Engineer: This site on Regulator, a Salmonella protein, mixes greasy side chains with charged ones and exposed backbone. An antibody has to cover the grease without leaving polar groups stranded away from water.

The target, possibly one domain of the protein, is: MGESIITNIISIIRERQSADNAPVKIRDIADAAGLSIYQVRSYLEQLRAVGVLEKVNAGKGAPGLWRLL

The starting Fv is: VH: QVQLQQSGPRLVRPSQTLSLTCAISGDSITKTRVLWSWIRQSPSRGLEWLGRTYTGLPRSNYYAVSVKSRITVNPDTSRNQFTLQLNSVTPEDTALYYCARMLSPATPDFAIDYWGQGTLVTVSS VL: QSALTQPASVSGSPGQSITISCTGTSSDVGNFLLVSWYQQHPDKAPKVLLYDASKRPSGVSSRFSGSKSGNTASLTISGLQAEDQADYHCSSITLANGYVFGGGTKLTVL

Analyst: H: and L: mark the antibody's heavy and light chains, target residues carry no prefix, and numbering is sequential along each chain. The structures and effects on binding are all computed, with no experiment behind them.

Engineer: Suppose someone swaps in L:Asn31→Ser for the first round. Would that be an upgrade for binding?

Analyst: No, the prediction is more of a wash. The asparagine in CDR-L1 only grazes Ile6, and serine keeps no lasting contact, so there seems little to lose. The start remains the incumbent, the design to beat.

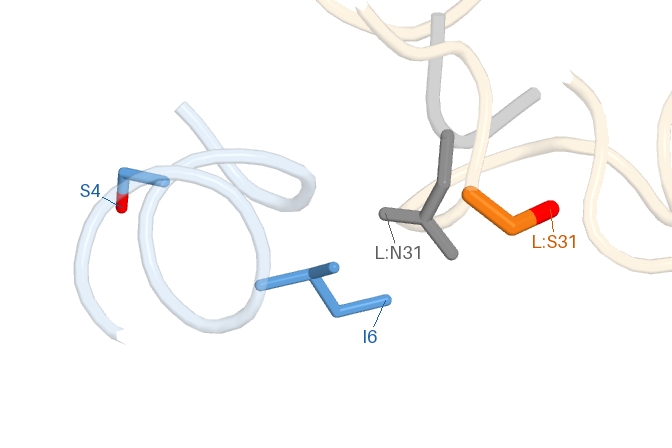
L:Asn31→Ser near Ser4 and Ile6, with the old side chain gray, the new one orange and target residues blue. These views use one predicted model apiece and draw its polar contacts as dashes; only those that persist from model to model count as bonds in the text.

Engineer: Might the L:Gly98→Thr variant be expected to bind more poorly?

Analyst: Yes, poorer binding is expected. This CDR-L3 glycine brushes Val50, while the variant cannot be placed reliably on the target. Threonine may crowd the spot or disfavor a backbone shape that glycine allows. Glycine stays.

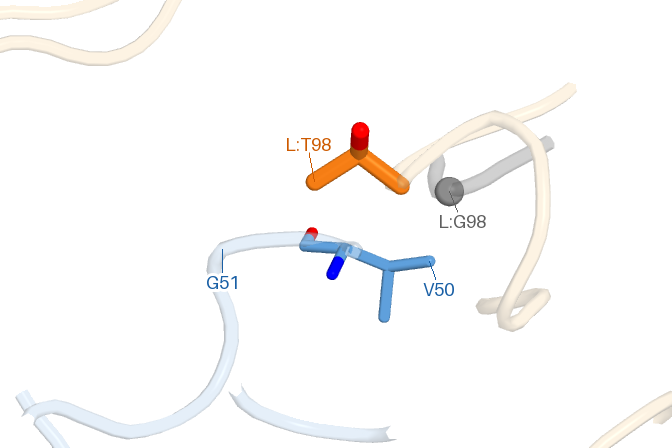
L:Gly98→Thr laid onto the incumbent's pose, beside Val50 and Gly51.

Engineer: Is H:Leu57→Val likely to strengthen binding?

Analyst: No, it is predicted to be neutral, so leucine stays. Either residue at this CDR-H2 position hydrogen-bonds to Arg67 through its backbone, which may explain the tolerance. Elsewhere, H:Arg33 loses its bond to Asn21 at no evident cost.

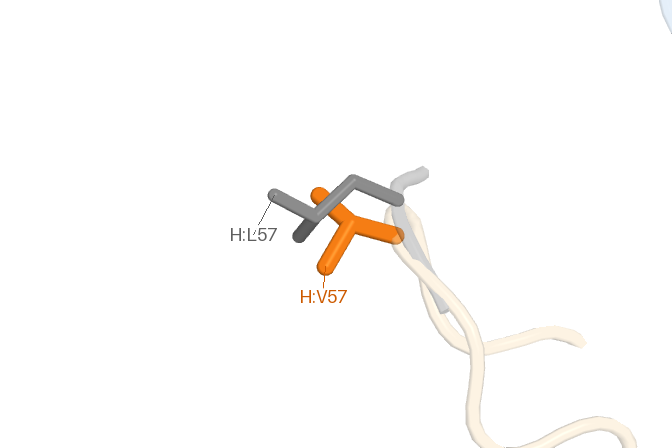
H:Leu57→Val, with no target residue near enough to draw.

Engineer: Would H:Tyr54→Arg together with H:Thr107→Pro be an upgrade?

Analyst: No, a predicted downgrade, and neither is kept. The CDR-H2 tyrosine rests against Leu69, and the CDR-H3 threonine skims Arg14. The variant's placement is uncertain. Trading an aromatic ring for a charge could hurt, as could stiffening the loop, but this round cannot separate them.

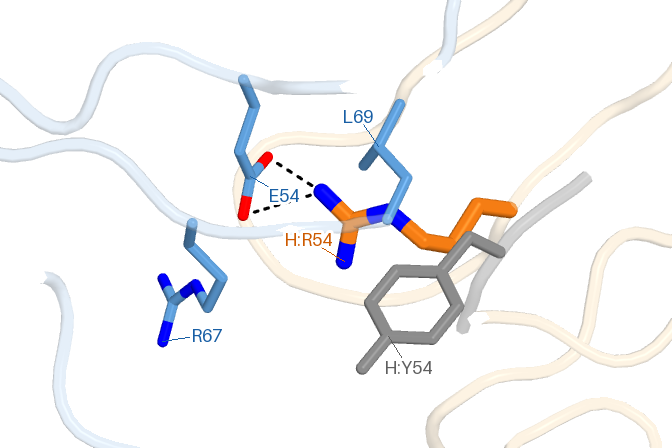
H:Tyr54→Arg with Glu54, Arg67 and Leu69.

Engineer: Might L:Leu95→Tyr bind the target more poorly?

Analyst: Yes, that is expected. Leucine in CDR-L3 nestles against Gln46 and Leu47 on a target helix. Tyrosine yields no dependable pose, and its larger, polar-tipped ring may fit badly there. The incumbent stands.

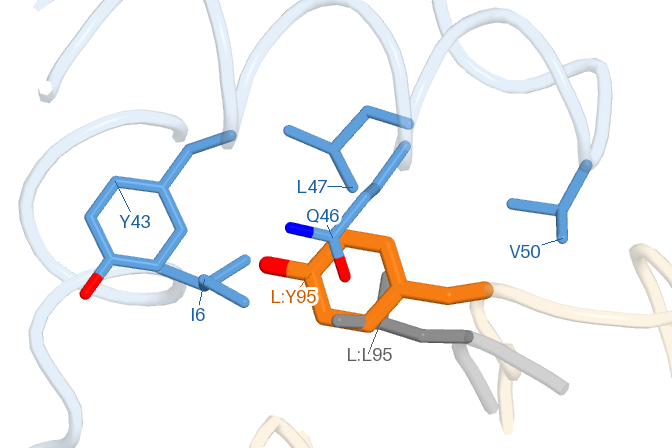
L:Leu95→Tyr laid onto the incumbent's pose, among Ile6, Tyr43, Gln46, Leu47 and Val50.

Engineer: Is L:Leu95→Ile likely to strengthen binding?

Analyst: No, it is predicted to weaken it and is dropped. Isoleucine's contacts are uncertain. It matches leucine in size and greasiness but branches nearer the backbone, suggesting that shape matters against Gln46 and Leu47.

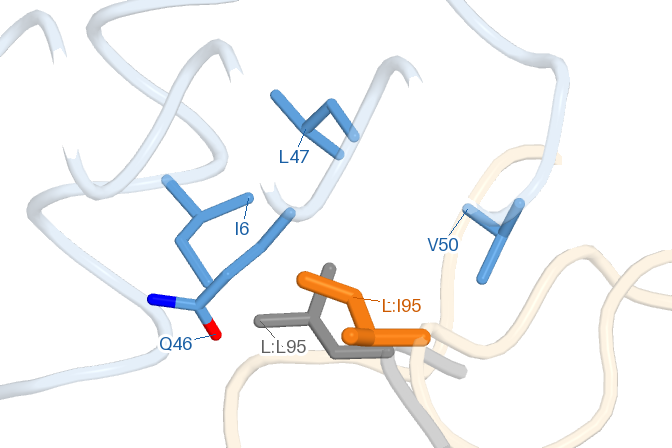
L:Leu95→Ile with Ile6, Gln46, Leu47 and Val50.

Engineer: Suppose L:Leu95→Gly goes in. Is that an upgrade?

Analyst: No, a computed downgrade, so leucine stays. No trustworthy arrangement emerges. Glycine removes the side chain that meets the helix and may also loosen the loop.

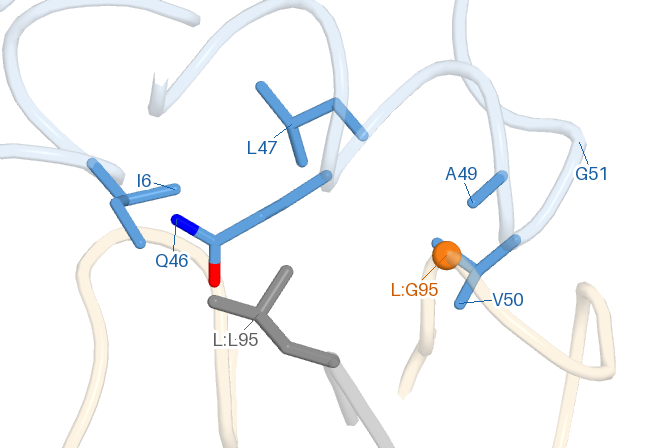
L:Leu95→Gly laid onto the incumbent's pose, near Ile6, Gln46, Leu47 and Val50.

Engineer: Might pairing H:Ser60→Glu with L:Leu95→Gly give poorer binding?

Analyst: Yes, poorer binding is expected, and the incumbent holds. The CDR-H2 serine hydrogen-bonds to Glu54, which glutamate could repel. But the new contacts are unresolved, and the glycine is unfavorable alone, so glutamate's share is unknown.

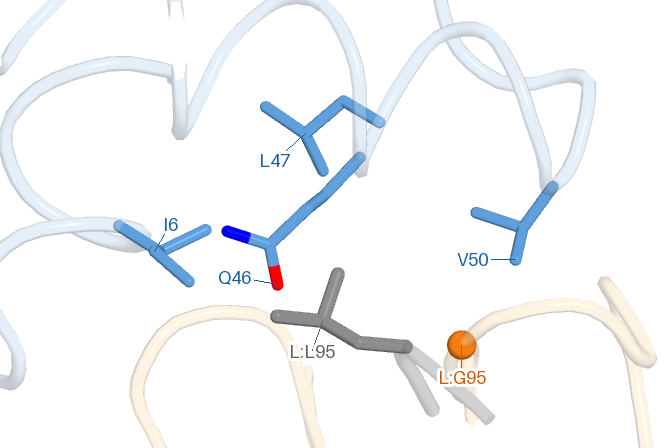
L:Leu95→Gly from the paired variant, laid onto the incumbent's pose by Ile6, Gln46, Leu47 and Val50.

Engineer: Are H:Thr30→Ser, H:Arg33→Gly and H:Ser60→Asn together likely to strengthen binding?

Analyst: No, they are modeled as about neutral, and none is kept. In CDR-H1, neither residue at H:30 holds a contact, and glycine gives up arginine's hydrogen bonds to Asn21 and the Gln17 backbone. H:Asn60 leans on Leu69 instead of bonding to Glu54. Those bonds may be worth little, or the new packing may compensate.

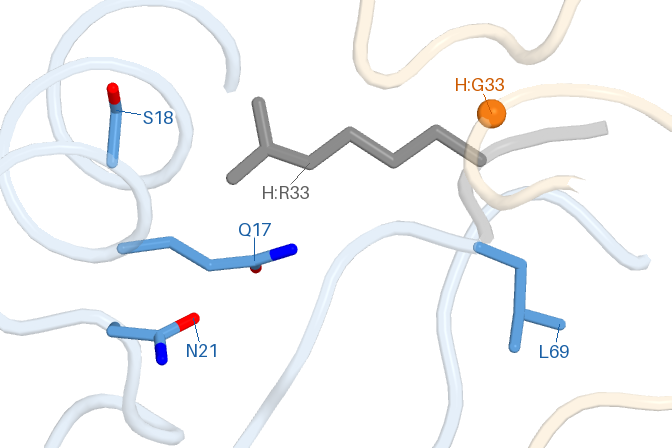
H:Arg33→Gly with Gln17, Ser18, Asn21 and Leu69.

Engineer: Suppose someone swaps in L:Ile93→Leu. Would that be an upgrade?

Analyst: Yes, a large predicted upgrade, and it becomes the incumbent. Both side chains press on Val52 from CDR-L3, while H:Pro108 newly meets Arg14. Moving the branch may let neighboring loops settle better, though the contacts hardly explain so large a gain.

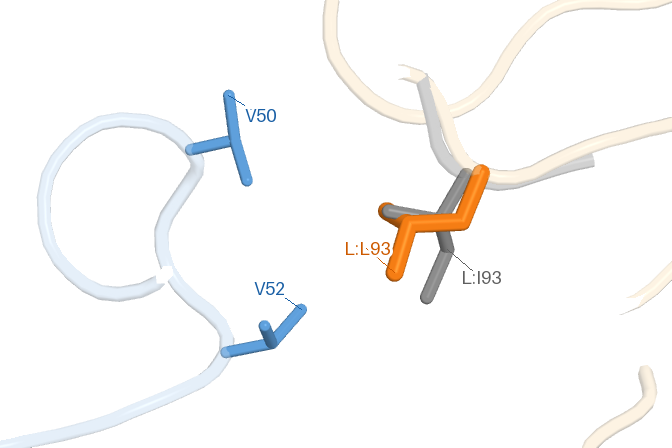
L:Ile93→Leu beside Val50 and Val52.

Engineer: Might adding H:Leu35→Phe and H:Pro58→Ser make binding poorer?

Analyst: No, it is expected to bind better, and both carry forward. In CDR-H1, leucine scarcely reaches Leu69, whereas phenylalanine's broad ring lies against Val52 and Leu69. In CDR-H2, serine hydrogen-bonds to Glu54, which proline only rests against. H:Arg33 also gains bonds to the backbones of Ser18 and Leu69, and H:Leu57 meets Asn21. Either replacement, or both, could be responsible.

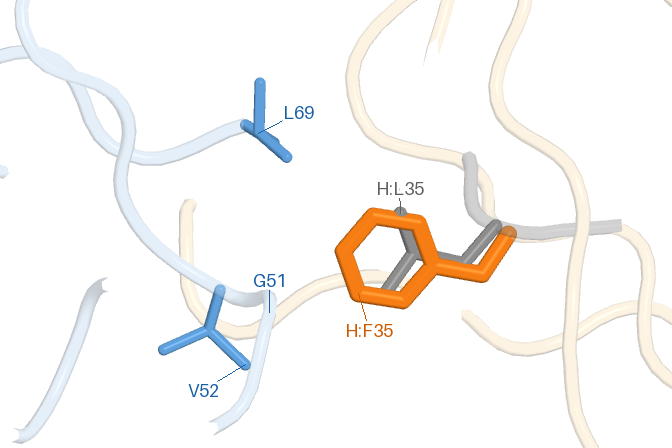
H:Leu35→Phe with Gly51, Val52 and Leu69.

Engineer: Is H:Thr107→Ser with L:Leu95→Gly likely to strengthen binding?

Analyst: No, the pair is predicted to weaken it greatly and is discarded. In this incumbent, H:Thr107 bonds through its backbone to Arg14, and L:Leu95 covers Ile6, Gln46 and Leu47. Serine merely grazes Arg14, as glycine does Val50, although H:Tyr62 gains a bond to the Ala49 backbone. Lost leucine packing fits the earlier rounds as a cause, but serine may contribute.

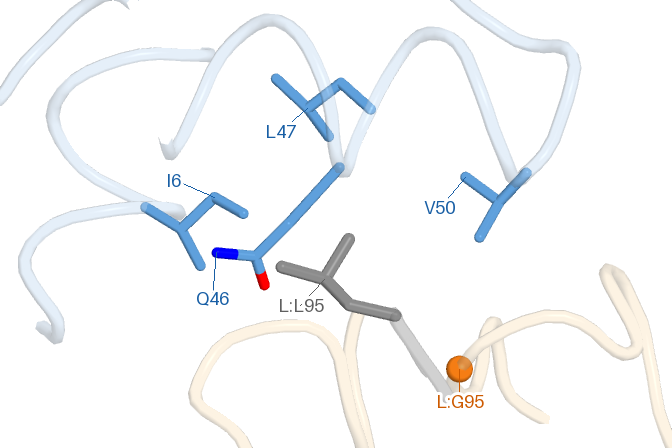
L:Leu95→Gly with Ile6, Gln46, Leu47 and Val50.

Engineer: Would H:Phe35→Tyr plus L:Leu34→Lys be an upgrade?

Analyst: No, a steep predicted downgrade, so neither stays. Tyrosine keeps Leu69 and bonds to the Gly51 backbone but leaves Val52. Lysine in CDR-L1 loses leucine's faint contacts with Ile10 and Arg14. H:Arg33 loses its bonds to Ser18 and Leu69, a backbone bond to Arg14 shifts from H:Pro105 to H:Ala106, and H:Tyr62 engages Ala49. Polar groups at these greasy positions may unsettle the interface, though neither is tested alone.

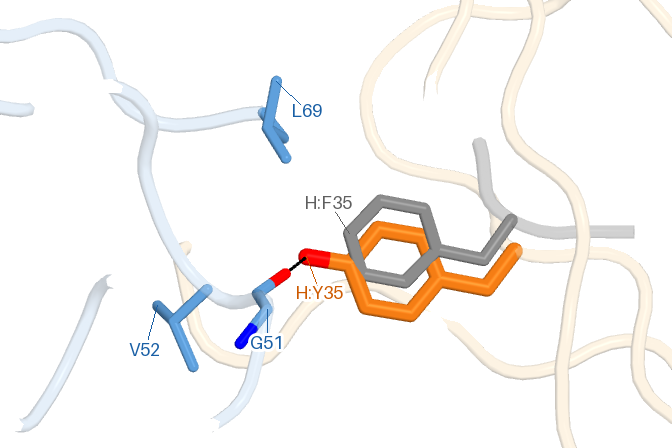
H:Phe35→Tyr beside Gly51, Val52 and Leu69.

Engineer: Might H:Phe35→Tyr, H:Thr107→Pro and L:Leu93→Ile together bind more poorly?

Analyst: Yes, far poorer binding is expected, and the incumbent remains. Its H:Phe35 and L:Leu93 both meet Val52, and H:Thr107 bonds to Arg14. The variant has no credible pose to compare. Undoing the favorable leucine plausibly costs something, but the blame cannot be divided.

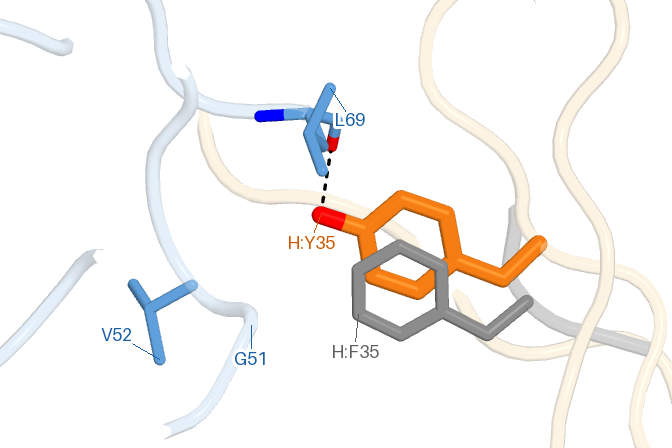
H:Phe35→Tyr from the triple variant, with Gly51, Val52 and Leu69.

Engineer: Are H:Arg33→Asn, H:Asp109→Glu and L:Val29→Pro likely to strengthen binding?

Analyst: Yes, likely, by the predictions, and this becomes the incumbent. Asparagine loses the Ser18 bond but keeps the Asn21 bond and the backbone pairing with Leu69. It also adds packing on Leu69 and another bond to its backbone, perhaps because a short amide suits that close approach. Neither acid at H:109 in CDR-H3 steadily touches the target. Proline in CDR-L1 still brushes Ile6 but no longer Tyr43. Asparagine's contacts change most, yet the credit belongs to the set.

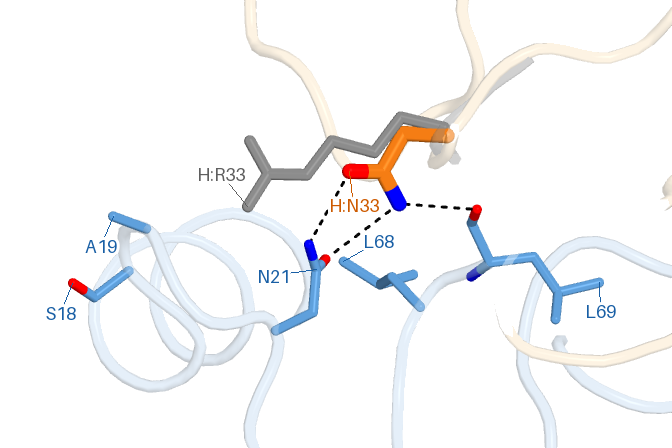
H:Arg33→Asn among Ser18, Ala19, Asn21, Leu68 and Leu69.

Engineer: Which design ranks highest overall?

Analyst: This last incumbent, which has a confidently modeled interface and is predicted to bind far better than the start. It carries H:Arg33→Asn, H:Leu35→Phe, H:Pro58→Ser, H:Asp109→Glu, L:Val29→Pro and L:Ile93→Leu.

Its sequence is: VH: QVQLQQSGPRLVRPSQTLSLTCAISGDSITKTNVFWSWIRQSPSRGLEWLGRTYTGLSRSNYYAVSVKSRITVNPDTSRNQFTLQLNSVTPEDTALYYCARMLSPATPEFAIDYWGQGTLVTVSS VL: QSALTQPASVSGSPGQSITISCTGTSSDPGNFLLVSWYQQHPDKAPKVLLYDASKRPSGVSSRFSGSKSGNTASLTISGLQAEDQADYHCSSLTLANGYVFGGGTKLTVL

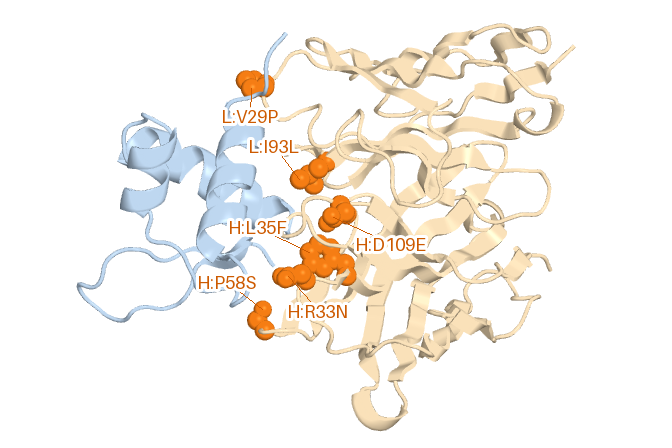
The whole final complex, with the target pale blue, the binder pale orange and side chains differing from the start as orange spheres.

Engineer: What does this target want from a binder?

Analyst: The predictions favor nonpolar side chains of the proper shape. The clearest cases are leucine at L:93 against Val52 and at L:95 against Ile6, Gln46 and Leu47, where even isoleucine falls short. With support only from combined replacements, they also favor phenylalanine at H:35 over Val52 and Leu69, and compact polar partners: asparagine at H:33 for Asn21 and the Leu69 backbone, and serine at H:58 for Glu54.

Around these, H:Tyr54 holds Leu69, H:Arg52 bonds to the Gly51 backbone, framework H:Tyr62 covers Val50 and Gly51, and the CDR-H3 backbone bonds to Arg14. The predictions argue against tyrosine or glycine at L:95 and threonine at L:98. More tentatively, they disfavor tyrosine at H:35, proline at H:107, and positive charges at H:54 or L:34.